# Pairing a strand and docking a helix on the leucine-responsive regulatory protein

An exposed β-strand edge offers backbone hydrogen bonds to almost any partner, so a selective binder must also fit the side chains around it. On the bacterial leucine-responsive regulatory protein, such an edge lies beside a helix bearing both greasy and polar groups. The starting design, a 64-residue minibinder, met this mixed surface with a strand and a helix of its own.

Target sequence: MGKYTFDETDWKIVDLLAQDGRITAKAIAHELGLAEATIRNRLNRLISSGKLKVAGLINHDAFENKVVAFVAVEIQEVKNLDAVGQQISKLPSVQNVSIVSGGYDFLIEILVSSNKGIIQFLQDELSTIEGIGKTETHLILKSFNKWVSPV

Starting binder: SDLEIEEVPEDAEYVVIPRLTVDSKGKLKIEVSPSPYEGEEAKELSAKASAMMKDIMEEFLERQ

Predicted starting complex, target first:
């Protein structure tokens, strides 16, 4: 399997989707002067290869009970960093995880059902991973222009 | 005990922000610090943080 690199056409497709996520392959084809089948094939490849995700987002302000938080994590053994990141990324409450610079090794964004879900994440999900050291949870008290996948 | 809580001065009307950490041994710590924010909005944010932390602490204690 070769590297996936967006070509000029792929970027034009993605730009149209970024402006309107409901745009159809037919409409993209008309805009770009290409065959509809070409657009469908490119979209299918980008999505199936994991390079593009098309989804609806909810403004963080719309949540009444669900909670988004950030969890900074220190790892006890640095040589296990990639393996730990892969494990964290598969935890049910994890929206995403990044290896970061600074005083911590990872920054995790979580989505849980309530404030109590934060402890449930720490004790039932994150704790199952070997090598987790110190963590610090950052509660979001107010957000500005934050758009969240509800799942 | 796996829970550690810093006391807030009794006689002060400080706006404080709680911080939640878990050490490498799994011990939960709730630390408070003076808010860098002032005014009524800062009081609202601090109250929200405290309410969230209360829920978190109650769940932690129930699971002990």
């Amino acid at each position: 399997m070769g590297k996936y690199t967006f070509d000029e056409t792929d970027w034009k497709i993605v730009d149209l989707l970024a402006q309107d996520g409901r745009i159809t392959a037919k409409a993209i084809a008309h805009e770009l002067g290409l065959a509809e089948a070409t657009i469908r094939n490119r979209l299918n490849r980008l999505i199936s290869s994991g390079k593009l995700k098309v989804a609806g987002l909810i403004n963080h302000d719309a949540f009444e009970n669900k909670v988004v938080a950030f969890v900074a994590v220190e790892i006890q053994e640095v040589k296990n960093l990639d393996a730990v990141g892969q494990q964290i990324s598969k935890l049910p409450s994890v929206q995403n995880v990044s290896i970061v610079s600074g005083g911590y090794d990872f920054l995790i964004e979580i989505l849980v059902s309530s404030n109590k879900g934060i402890i449930q994440f720490l004790q039932d999900e994150l704790s199952t991973i070997e090598g987790i050291g110190k963590t610090e949870t950052h509660l979001i008290l107010k957000s500005f222009n934050k758009w969240v996948s509800p799942v | 005990s796996d829970l550690e809580i810093e006391e807030v001065p009794e006689d002060a009307e400080y706006v404080v922000i709680p911080r939640l950490t878990v050490d490498s041994k799994g011990k939960l710590k709730i630390e408070v610090s003076p808010s860098p924010y002032e005014g009524e909005e800062a009081k609202e944010l601090s109250a929200k943080a405290s309410a969230m932390m209360k829920d978190i602490m109650e769940e932690f204690l129930e699971r002990q």

All structures and binding changes described here are computational predictions, not observations. Every swap was made in the binder, and each variant was built on the running best and compared with it.

## The helix face and the strand edge

Consider D23P+E59K+F60M. Predicted affinity fell sharply, and the model could not place the binder reliably. In the binder's helix, E59 had lain against target K116 and I119 and hydrogen-bonded to Q120, while F60 met target I119 and Q123. Lysine may have been repelled by K116, and proline removed a backbone NH from strand 2, but no single swap could be blamed.

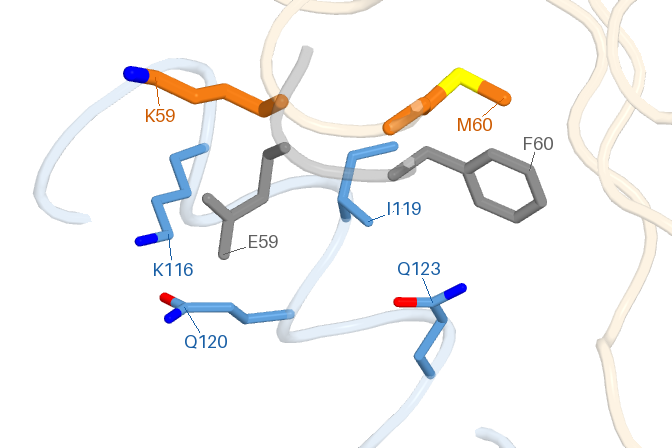
E59K+F60M near target K116, I119, Q120 and Q123, with old side chains gray, new ones orange and target residues blue. Each close-up shows one of several predicted models, with close polar atoms joined by dashes; a bond that most other predictions lack is treated as absent in the text.

For R19I+V22L+S24P+E62A, binding was predicted to be stronger, making it the running best. In strand 2, L22 kept valine's backbone pairing with target T135 and also reached target L122, plausibly burying more nonpolar surface. I19 gave up a salt bridge to target E136 but lay against E136 and H138. Loop residue P24 added target Q76 to its contact with G133, while position 62 stayed off the interface.

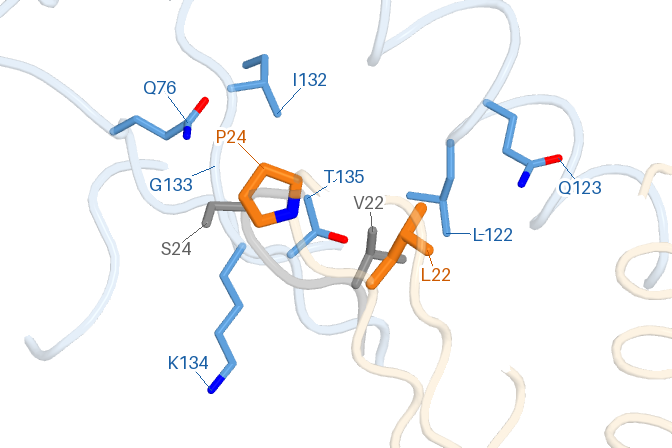
V22L+S24P among target Q76, L122, Q123 and I132 through T135.

L22V+P24L+I56L+E59L made the binder, by prediction, bind far worse, and no dependable pose emerged. The swaps shortened the side chain that reached target L122, replaced the loop proline, reshaped the helix residue touching target N115, I119 and L139, and removed the group bonding to Q120. Any of these could have contributed.

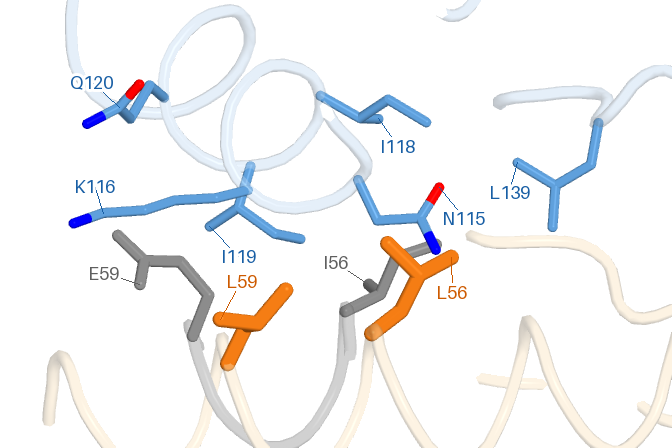
I56L+E59L beside target N115, K116, I118, I119, Q120 and L139.

With A49R+E59F, predicted affinity dropped steeply, again without a trustworthy pose. Binder A49 had sat against target L141, a nonpolar neighbor probably ill suited to a long, charged arginine. Phenylalanine at 59 could not supply glutamate's hydrogen bond to target Q120.

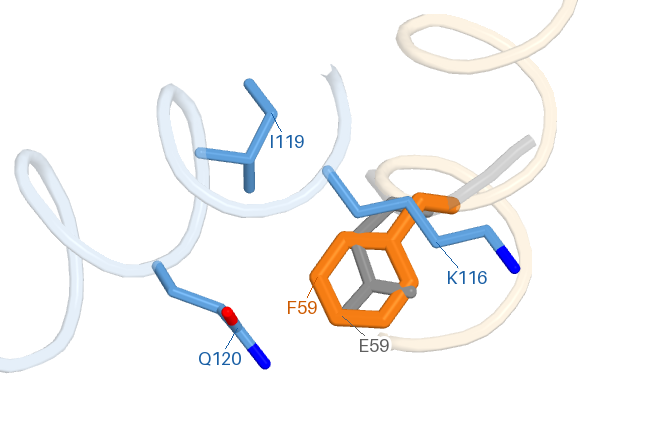
E59F beside target K116, I119 and Q120.

## Strand 2 and the surroundings of target L141

For V16I+P18H+I19R+P24A, expected binding was on par with the running best's, which was retained. I16 reached target L141 and R19 restored the salt bridge to target E136, while H18 lost a faint contact with target L139 and A24 lost Q76. Either these changes offset one another or none mattered much.

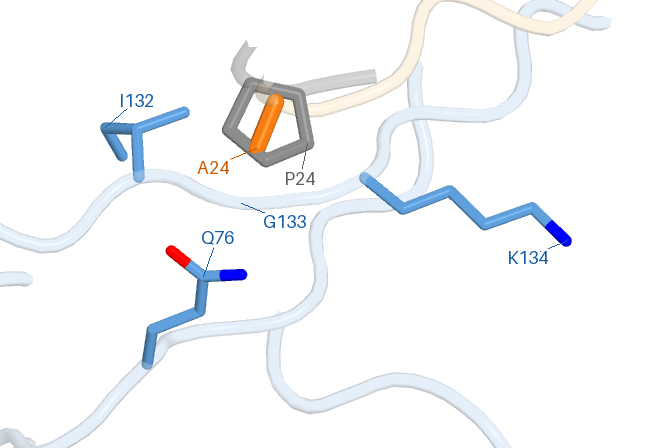
P24A near target Q76, I132, G133 and K134.

L45W+M52Y+F60E was predicted to bind much worse. In the helix, W45 hydrogen-bonded to the backbone of target L141 and Y52 added contact with target I118, but binder K48 and A49 lost their hold on L141. E60 traded contact with target I119 for a hydrogen bond to Q123. The larger rings may have displaced their neighbors while the glutamate left nonpolar surface uncovered.

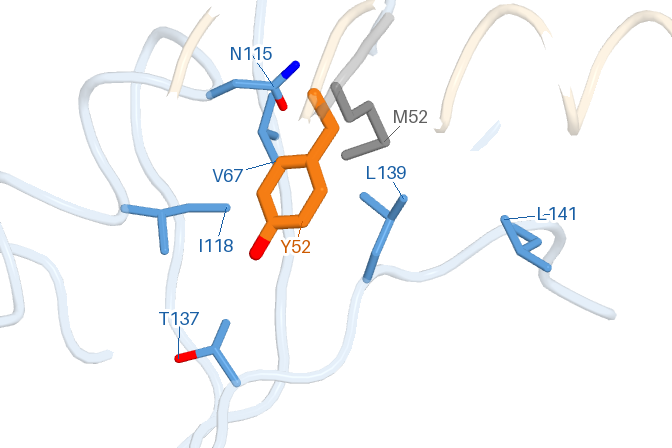
M52Y among target V67, N115, I118, T137, L139 and L141.

Consider V15L+V16Y+S46N. Modelled affinity rose, and the swaps were carried forward. Loop residue L15 only grazed target L141, and neither Y16 in the strand nor N46 in the helix touched the target consistently. Elsewhere, binder E41 gained contact with target K142 and I56 lost target N115. These small shifts did not clearly explain the gain.

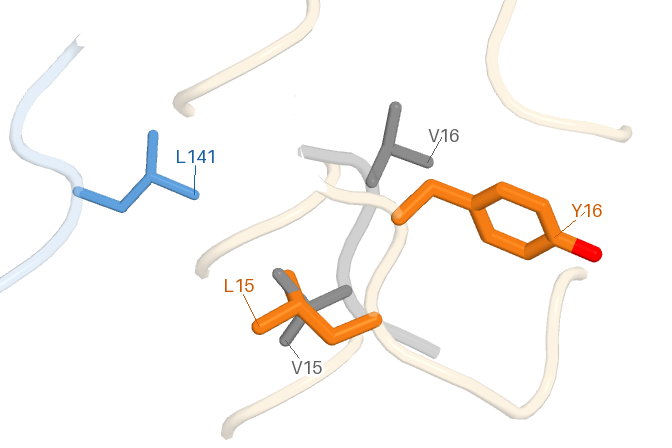
V15L+V16Y with target L141.

For L22V+K48R+D55Y+F60Y, predicted binding was far weaker. In the helix, R48 and Y60 kept their predecessors' contacts, but Y55 exchanged a hydrogen bond with target N115 for contact with K116. V22 still paired with target T135 yet fell short of L122, and binder L28 lost target I119. Backbone pairing apparently could not make up for the lost side-chain contacts.

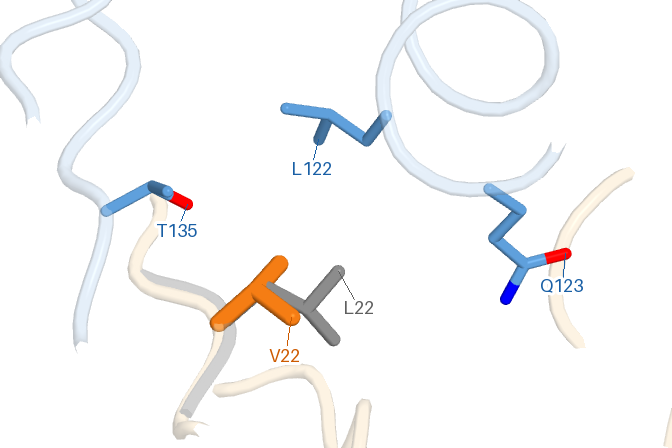
L22V near target L122, Q123 and T135.

Y14H+L22M improved predicted binding and became the running best. Loop position 14 had no lasting target contact before or after, and M22 kept leucine's contacts with target L122 and T135. Flexible methionine may have fitted against L122 more comfortably, although the contacts showed no difference and histidine could have helped indirectly.

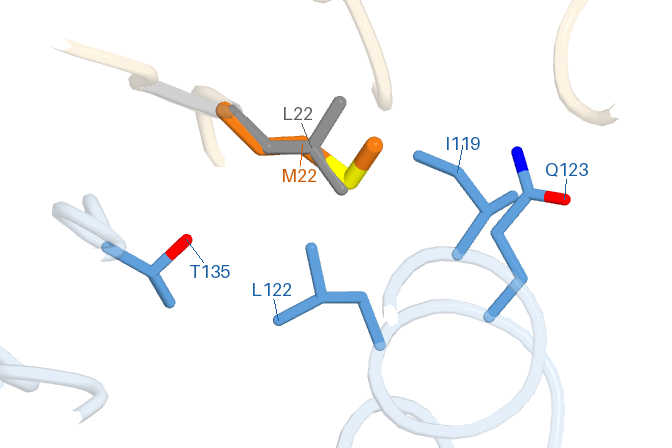
L22M among target I119, L122, Q123 and T135.

## Along the binder's helix

With A51S+M57A, predicted affinity was neither raised nor lowered, and the running best stood. A51 had only brushed target N115, and serine lost that touch. Position 57 made no stable target contact in either form, so there was probably little to lose.

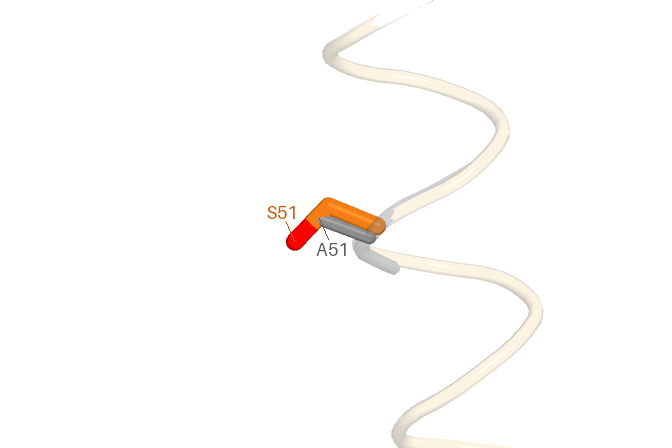
A51S, with no target residue close enough to be drawn.

For D23Q+A49F+E59Q+R63Y, expected binding was much weaker. Q23 settled against target K134, F49 reached target L139 as well as L141, and Y63 spread over target I119, Q120, Q123 and D124. However, Y63 replaced the salt bridge to D124 with a hydrogen bond, Q59 lost the bond to Q120, and binder K48 lost its bond to the L141 backbone. Broader contact seemingly did not repay these polar losses.

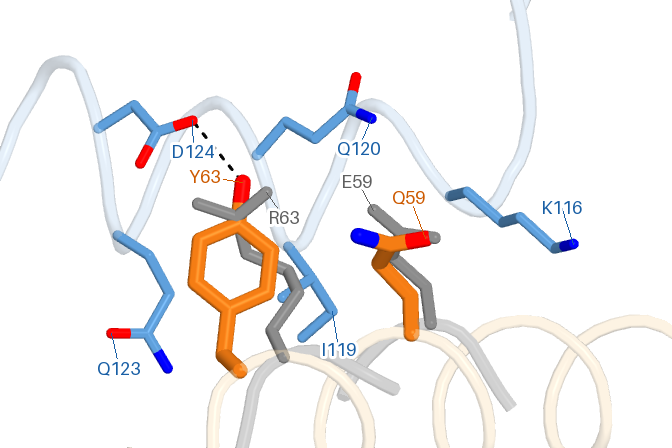
R63Y+E59Q beside target K116, I119, Q120, Q123 and D124.

A49I+E58K was predicted to bind worse. I49 still touched target L141, but neighboring binder K48 no longer lay against it, suggesting crowding by the branched side chain. K58 lost glutamate's faint contact with target K116 and put a like charge nearby, which may also have counted.

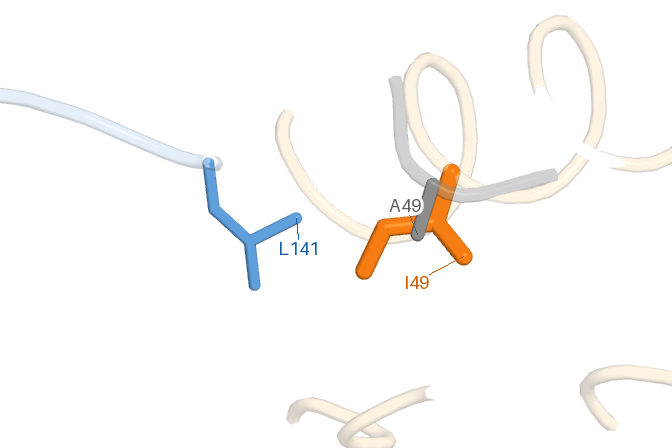
A49I beside target L141.

Consider I5V+S50R+A51S. Modelled affinity was essentially unchanged, and the swaps were not kept. Position 5 in strand 1 and position 50 in the helix stayed clear of the target, while S51 skimmed target N115. Binder L45 gained contact with target K142 and K48 lost its bond to the L141 backbone, so losing that bond was not always costly.

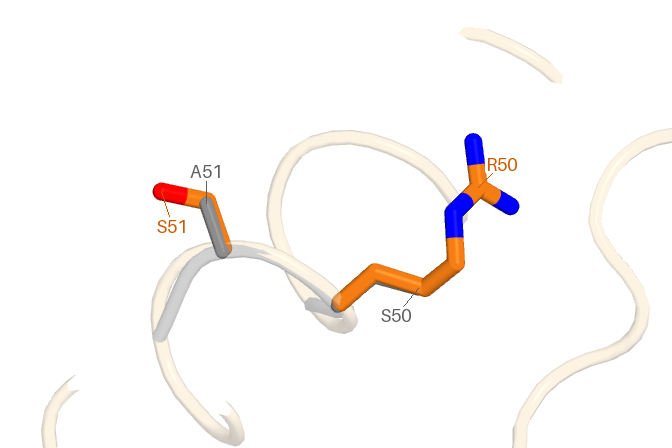
A51S+S50R, with no target residue near enough to be shown.

## Side chains around target I119 and L122

For L28V+E41A+D55P+E59D, predicted binding was far weaker. In strand 3, V28 touched target Q123 instead of I119. A41 lost the salt bridge to target K142, P55 lost the hydrogen bond to target N115, and D59 kept only target K116. Aspartate preserved the charge but seemed too short to reach I119 and Q120, and proline may have distorted the helix.

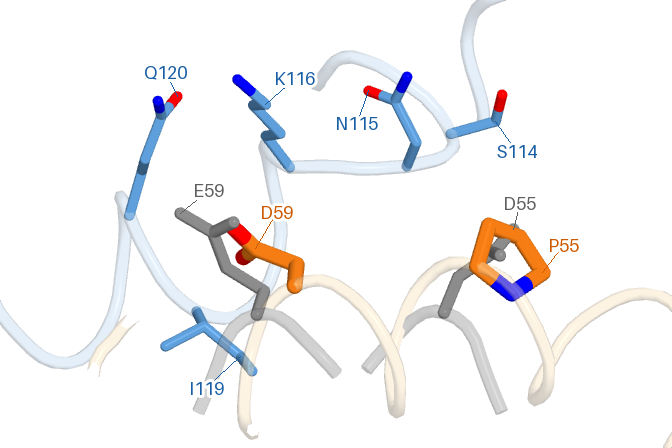
E59D+D55P near target S114, N115, K116, I119 and Q120.

L28Q+R63Q made predicted binding much worse. Q28 left target I119, and Q63 still touched target Q123 but lost both the hydrogen bond to it and the salt bridge to D124. Binder M22 also slipped off target L122. A new salt bridge from binder E58 to target K116 apparently could not offset these nonpolar and polar losses.

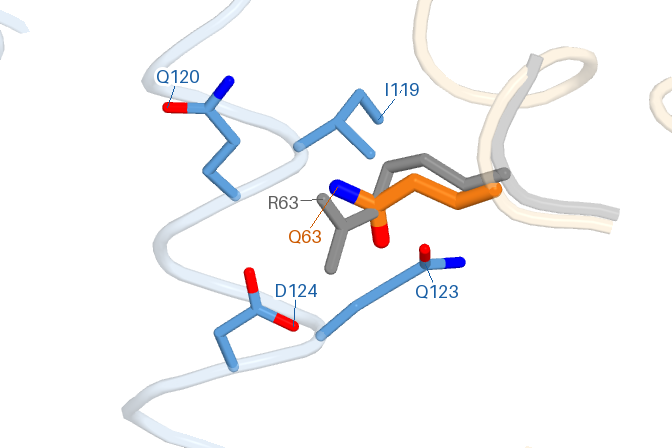
R63Q near target I119, Q120, Q123 and D124.

With M22S+A49F, predicted affinity fell sharply. S22 remained hydrogen-bonded to target T135 but no longer reached L122. F49 touched target L139 and L141, while binder I56 lost L139 and K48 stopped resting against L141. The strand had probably lost a nonpolar anchor while the helix became crowded.

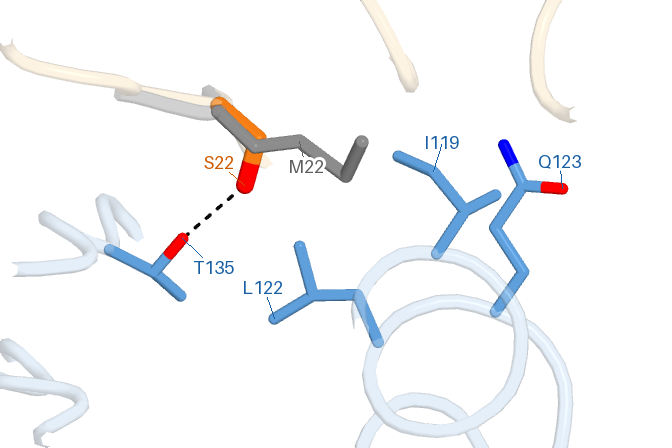
M22S among target I119, L122, Q123 and T135.

## What this target wants from a binder

The best design overall was the Y14H+L22M variant, which differed from the start by Y14H+V15L+V16Y+R19I+V22M+S24P+S46N+E62A. It was predicted to bind far better than the start, with a confidently modelled interface.

Final binder: SDLEIEEVPEDAEHLYIPILTMDPKGKLKIEVSPSPYEGEEAKELNAKASAMMKDIMEEFLARQ

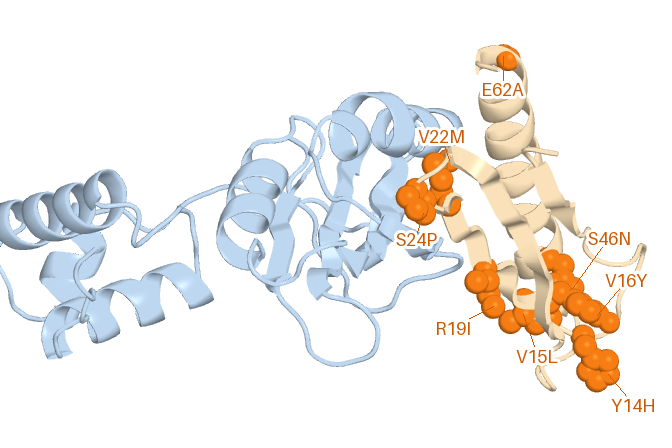
The whole final complex, with the target pale blue, the binder pale orange and side chains that differ from the start as orange spheres.

The predictions favored a strand paired through binder positions 20 and 22 with target T137 and T135, carrying leucine or methionine at 22 to reach target L122. They also favored keeping nonpolar cover over target I119, L139 and L141, supplied by binder L28, L45, A49, M52, I56 and F60. Position 49 appeared to need a small side chain, since every variant that enlarged it was predicted to bind worse.

Around this core, the favored designs kept polar partners on the binder's helix: E41 for target K142, K48 for the L141 backbone, D55 for N115, E59 for Q120, and R63 for Q123 and D124. Every variant replacing E59 or R63 fared far worse in the model, whereas peripheral positions 5, 50, 51 and 57 tolerated the swaps tried.

Because swaps always came in groups, these assignments remain inferences. On balance, the predictions argued against shortening position 22, adding bulk to the helix beside target L141, putting polar groups at 28 or 60, and trading the helix's charged partners for broader contact.